Interviewer: The binder covers a helical face rich in acidic residues, plus nearby strands and loops, on a DUF3783 domain-containing protein from Spirochaetales.

The target is: MNNPVIVMHGFTHEQMISIMRAAKAAAKEAGVDPLSIAFSSSTPTNMEWKLKDLIAEVREEHEYMKKNPPNGGRVV

The starting antibody Fv is: VH: EVKLEESGGGLVQPGGSMKLSCVASRFTFSKLRMNWVRQSPEKGLEWVAQIFKKRLSYATHYAESVKGRFTISRDDSKSSVYLQMNNLRAEDTGIYYCTGLAYDNWGQGTLVTVSA VL: DIVMTQAAPSVPVTPGESVSISCRSSKSSPFKNAAMNVYWFLQRPGQSPQLLIYRFLMLVSGVPDRFSGSGSGTAFTLRISRVEAEDVGVYYCMQADEYPFTFGAGTKLELK

How should we read the results?

Designer: Structures and binding effects are model predictions, so experiments might disagree. Each chain is numbered sequentially. Binder residues are marked heavy or light, and unmarked ones are the target's. Each step is compared with the working design, the best so far.

Interviewer: What happens with heavy F27R and light Y54E?

Designer: Predicted binding is unchanged, so neither stays. Heavy F27 only grazes N68, and arginine finds no lasting partner. Light Y54 rests on M65, which glutamate hardly reaches, so that contact seems dispensable.

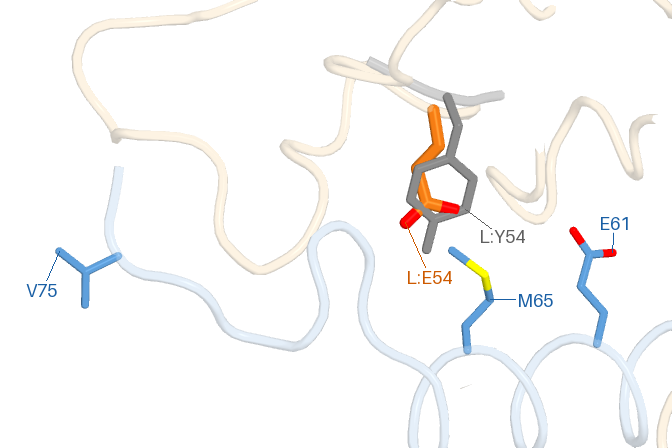
Light Y54E is shown with target E61, M65 and V75, with the old side chain gray, the new one orange and target residues blue. In every panel, a dashed line is a polar contact in that particular model; the text goes by what most predictions agree on, which may be fewer bonds.

Interviewer: And light A34V with light F56H?

Designer: The pair is predicted to bind more weakly and is dropped. Valine trades contact with G10 for H9. Light F56 lies against M8, M16 and M20, whereas histidine leaves them and hydrogen-bonds to S40 and the S41 backbone. Losing that hydrophobic packing is a plausible cause, though neither mutation is isolated.

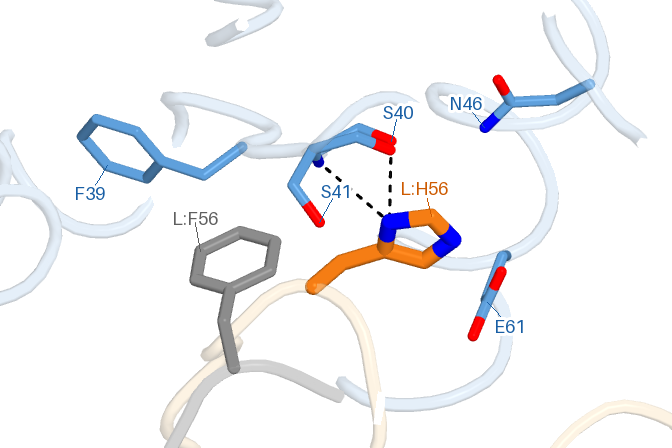
Light F56H is shown with target F39, S40, S41, N46 and E61, the old binder overlaid on the new pose.

Interviewer: How about heavy R55L and light L57Y?

Designer: The modelled interface is no better or worse, and the working design stands. Heavy R55 gives up salt bridges to E57 and E60, while the light tyrosine moves from H13 to I17 and M20. Loss and gain may offset each other.

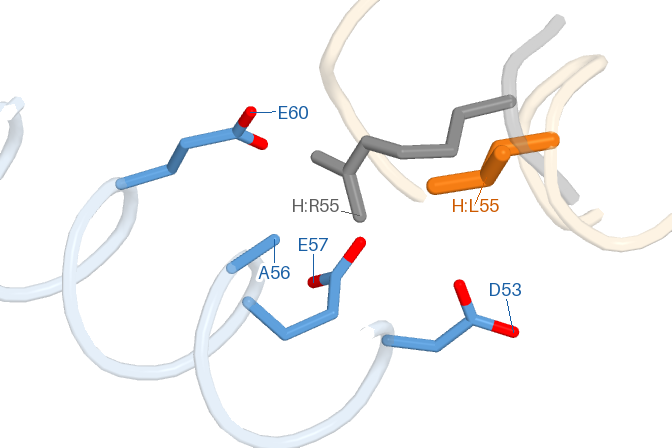
Heavy R55L is shown with target D53, A56, E57 and E60.

Interviewer: What does heavy L56Y do?

Designer: Predicted binding holds level, so leucine stays. Tyrosine keeps the packing on D53 and E57 and adds a hydrogen bond to E57, but heavy R33 loses its salt bridge to E61, perhaps cancelling the gain.

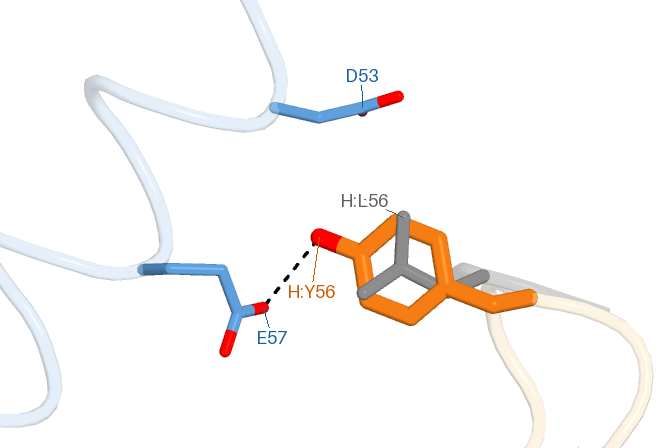
Heavy L56Y is shown with target D53 and E57.

Interviewer: And light A35V, in CDR-L1?

Designer: It makes no difference to predicted binding and is set aside. Valine still touches H13 but lacks alanine's T12 contact and backbone hydrogen bond to F11, apparently at little cost.

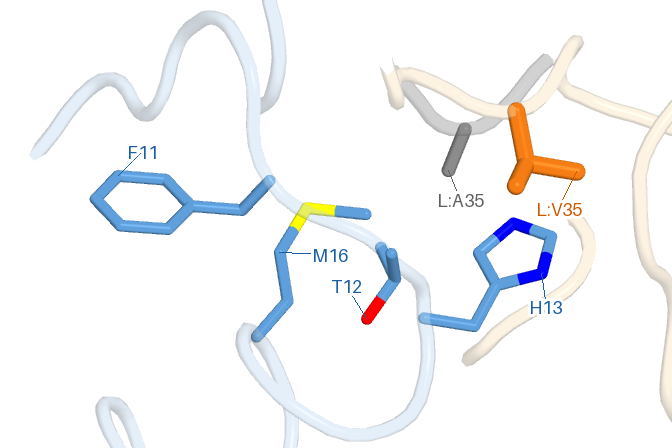
Light A35V is shown with target F11, T12, H13 and M16.

Interviewer: What comes of heavy D104N with light K32S?

Designer: The modelled interface improves, and both enter the working design. Asparagine keeps aspartate's contacts with Y64 and M65 and adds hydrogen bonds to the backbones of N68 and N71. Unlike aspartate, its side chain can donate a hydrogen bond, which may suit this loop. Light 32 merely brushes G10 either way, but its share cannot be separated.

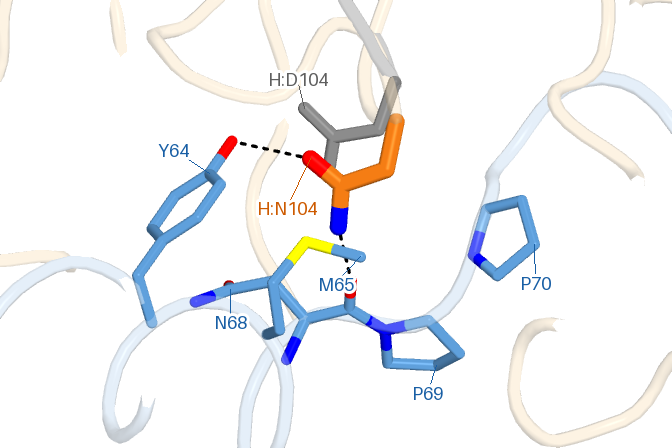
Heavy D104N is shown with target Y64, M65, N68, P69 and P70.

Interviewer: Does light E98Q matter?

Designer: Predicted binding stays the same, and it is not kept. Both side chains lie against P44, suggesting the charge is unimportant there.

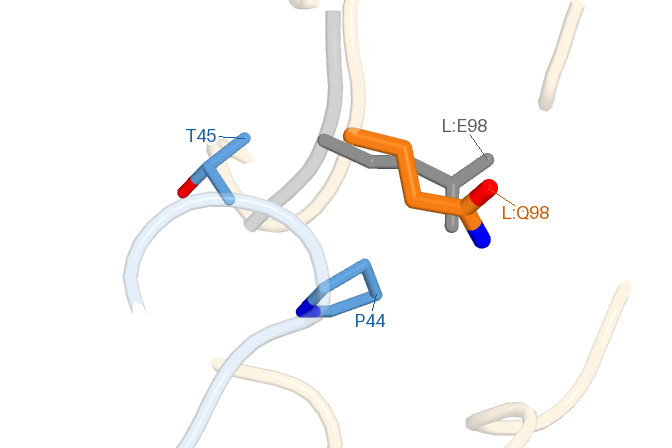
Light E98Q is shown with target P44 and T45.

Interviewer: What about light P30M and light R55Y?

Designer: This is a poorer predicted binder, so both are discarded. Methionine meets P44 as proline does. Tyrosine retains the S40 contacts but loses arginine's salt bridge to E61 and hydrogen bond to the F39 backbone, making it the likelier cause.

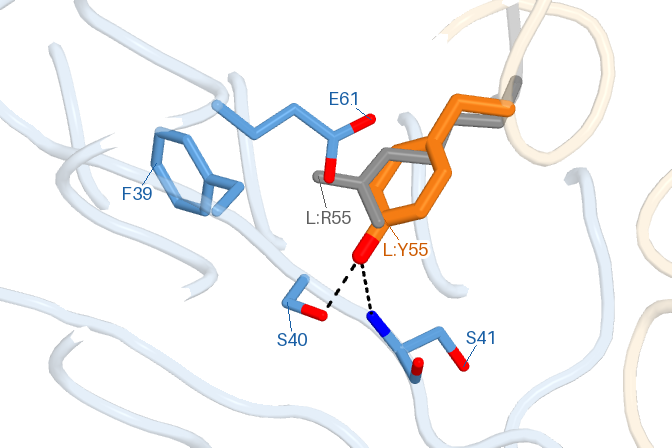
Light R55Y is shown with target F39, S40, S41 and E61.

Interviewer: The next step pairs heavy L32F with light A34G.

Designer: Predicted binding is stronger, and both are carried forward. Phenylalanine sits against Y64 as leucine does, possibly with a better ring-to-ring fit. Light 34 has no stable contact before or after, but glycine may let the loop adjust, since light N33 now reaches F11 and T12. Either mutation could be responsible.

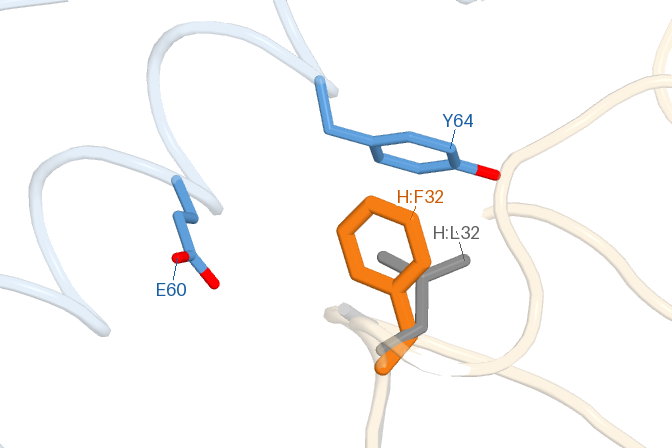
Heavy L32F is shown with target E60 and Y64.

Interviewer: And heavy L101V, in CDR-H3?

Designer: It is predicted to bind more tightly and joins the working design. Valine keeps leucine's partners, E61 and Y64, while heavy F32 gains E60 and heavy N105 hydrogen-bonds to the P69 backbone. The shorter side chain probably lets its neighbours settle closer.

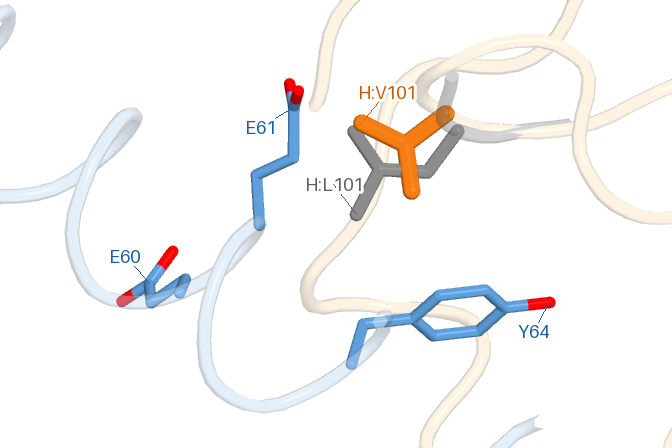
Heavy L101V is shown with target E60, E61 and Y64.

Interviewer: What follows from heavy V101P with light M58F?

Designer: Predicted binding is unchanged, and neither is adopted. Proline holds Y64 but loses E61. Light F58 reaches M20 and F39, where methionine only skims F39, yet light F56 loses M8 and F39, so the packing seems merely redistributed.

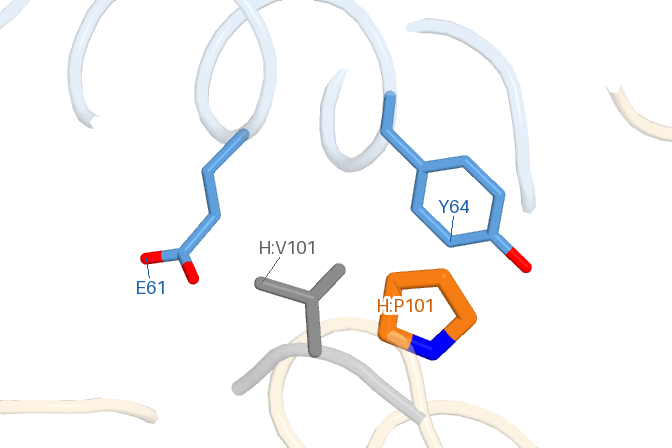
Heavy V101P is shown with target E61 and Y64.

Interviewer: How does heavy F27S fare?

Designer: The modelled interface deteriorates, so phenylalanine stays. In the working design heavy F27 now presses on Y64, and serine makes no lasting contact. The ring seems to have gained a role since the first step, when it could be replaced.

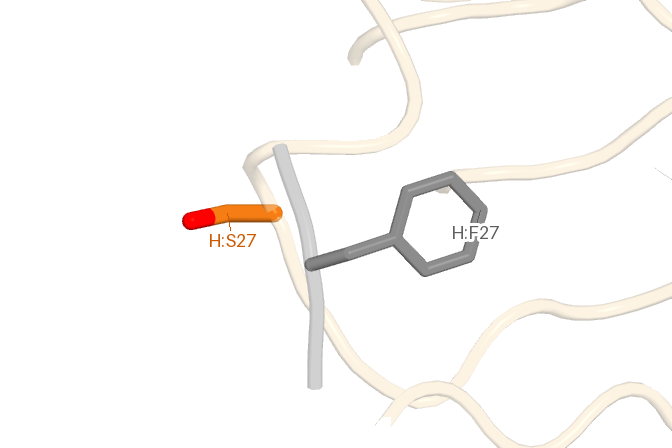
Heavy F27S is shown with the old binder overlaid on the new pose and no target residue near enough to draw.

Interviewer: And heavy F32L with light S32K?

Designer: Predicted binding is reduced, and these reversions are rejected. Leucine keeps Y64 but loses E60. Lysine, like serine, hardly meets the target, though light F31 loses its backbone hydrogen bond to G10. Either mutation could account for the decline.

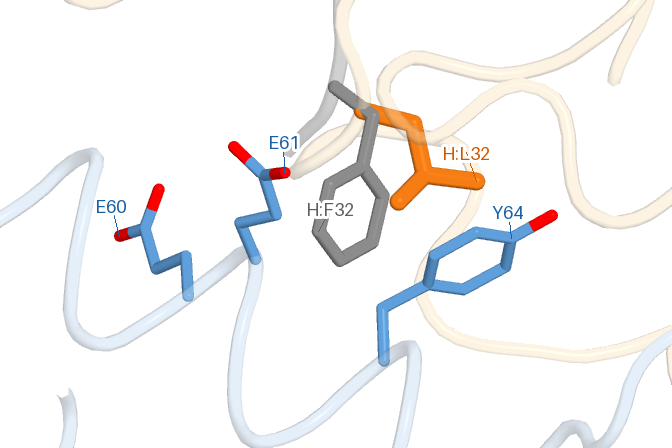
Heavy F32L is shown with target E60, E61 and Y64.

Interviewer: What about heavy V101W and light M36N?

Designer: Predicted binding is far weaker, so both go. Tryptophan keeps E61 but loses Y64, the binder shifts, and salt bridges from heavy R33 to E57 and heavy R55 to D53 break. Light 36 retains its backbone hydrogen bond to H13. Tryptophan's bulk is the likelier, though unproven, cause.

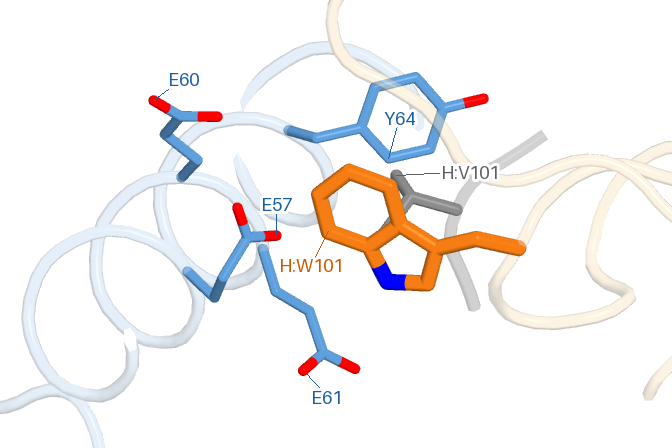
Heavy V101W is shown with target E57, E60, E61 and Y64.

Interviewer: And light F31L with light S32R?

Designer: They give a poorer predicted binder and are left out. Leucine preserves the packing on H9, T43, P44 and M47 but not the backbone hydrogen bond to G10. Arginine loses even serine's faint contacts. The two effects cannot be separated.

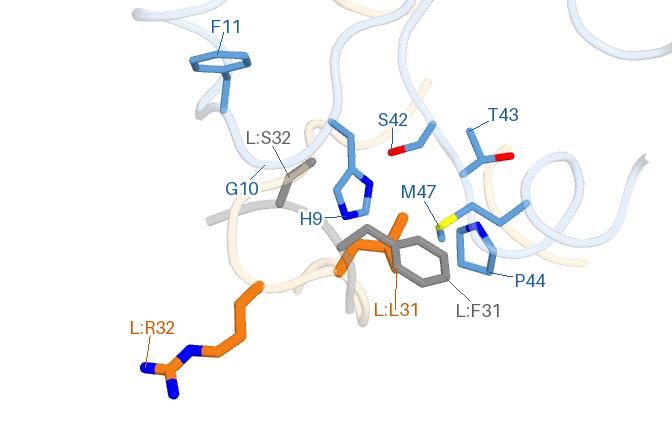
Light F31L and light S32R are shown with target H9, G10, F11, S42, T43, P44 and M47.

Interviewer: How do heavy K53S and light Y54T compare?

Designer: Predicted binding is about equal, so the working design stands. Serine forfeits salt bridges to E57 and E60, and threonine leaves M65. Heavy K31 picks up a salt bridge to E60, which may compensate.

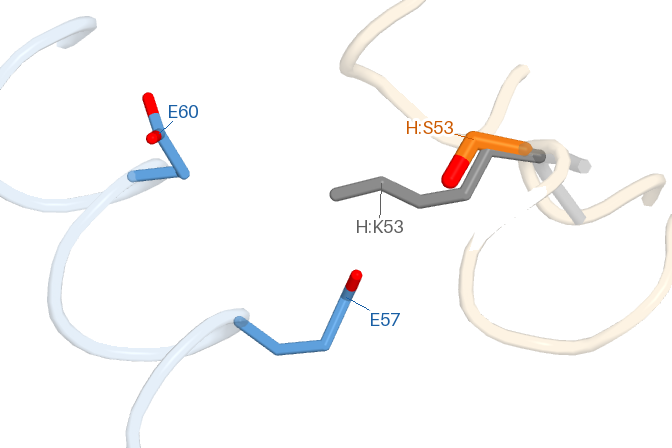
Heavy K53S is shown with target E57 and E60.

Interviewer: What of heavy A102L with light F31I?

Designer: The modelled interface neither improves nor deteriorates, and neither is retained. Leucine touches E61 and M65, as alanine does. Isoleucine keeps phenylalanine's packing and adds S42. It also lacks the G10 hydrogen bond, so that loss alone may not explain the previous step at light 31.

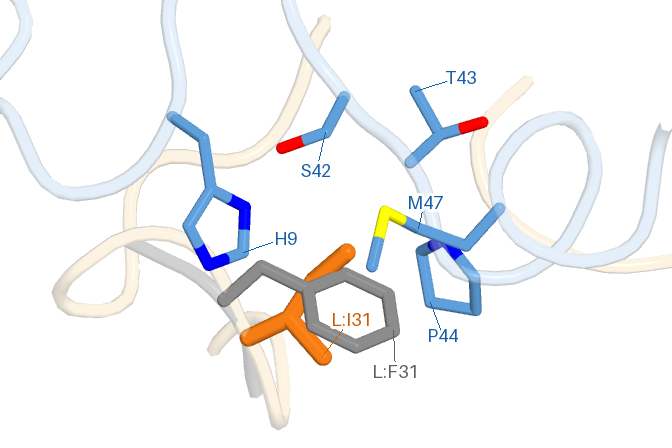
Light F31I is shown with target H9, S42, T43, P44 and M47.

Interviewer: And heavy V101P by itself?

Designer: Predicted binding is again unchanged, and valine stays. Proline loses E61 but keeps Y64, which heavy N104 now also rests against. Compactness seems to matter more here than touching E61.

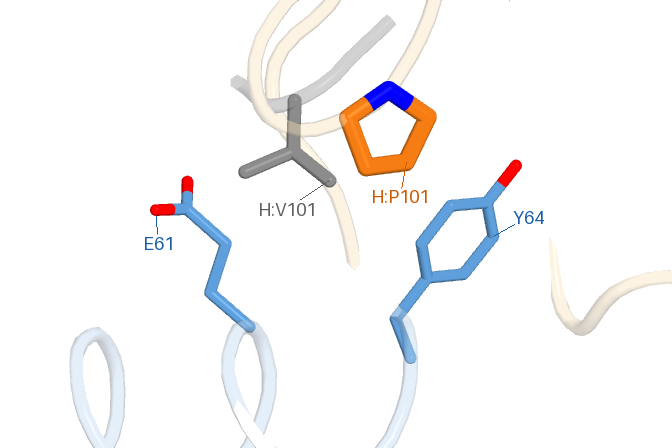
Heavy V101P is shown with target E61 and Y64.

Interviewer: Which design is best overall?

Designer: The one carrying heavy L32F, heavy L101V, heavy D104N, light K32S and light A34G. It is a far better predicted binder than the start, with a confidently modelled interface.

Its sequence is: VH: EVKLEESGGGLVQPGGSMKLSCVASRFTFSKFRMNWVRQSPEKGLEWVAQIFKKRLSYATHYAESVKGRFTISRDDSKSSVYLQMNNLRAEDTGIYYCTGVAYNNWGQGTLVTVSA VL: DIVMTQAAPSVPVTPGESVSISCRSSKSSPFSNGAMNVYWFLQRPGQSPQLLIYRFLMLVSGVPDRFSGSGSGTAFTLRISRVEAEDVGVYYCMQADEYPFTFGAGTKLELK

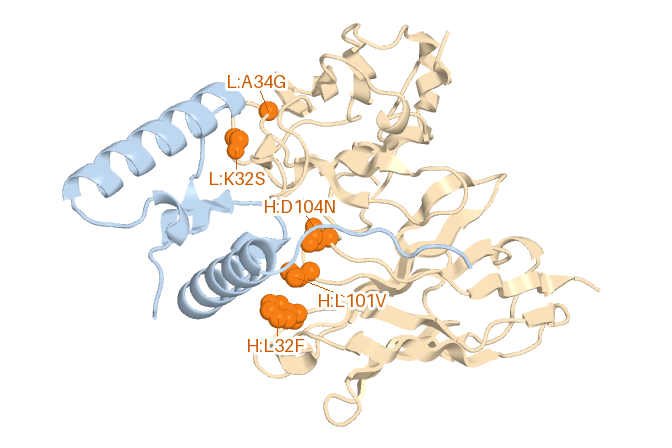
The final complex is shown with the target pale blue, the binder pale orange and side chains differing from the start as orange spheres.

Interviewer: So what does this target want from a binder?

Designer: Around Y64, the predictions favor aromatic rings at heavy 27 and 32, with compact valine or proline at heavy 101. Asparagines at heavy 104 and 105 hydrogen-bond to the loop running from N68 to N71. The acidic patch of D53, E57, E60 and E61 pairs with positive side chains at heavy 33, 53 and 55 and light 55, although heavy 53 and 55 each appear replaceable.

Elsewhere, the predictions favor phenylalanine at light 56 against the methionines, and phenylalanine or isoleucine at light 31 beside P44. Small residues at light 32 and 34 accompany the gains.

They disfavor serine at heavy 27. With less certainty, because these mutations come in pairs, they also argue against tryptophan at heavy 101, histidine at light 56, losing the arginine at light 55, and long positive side chains at light 32.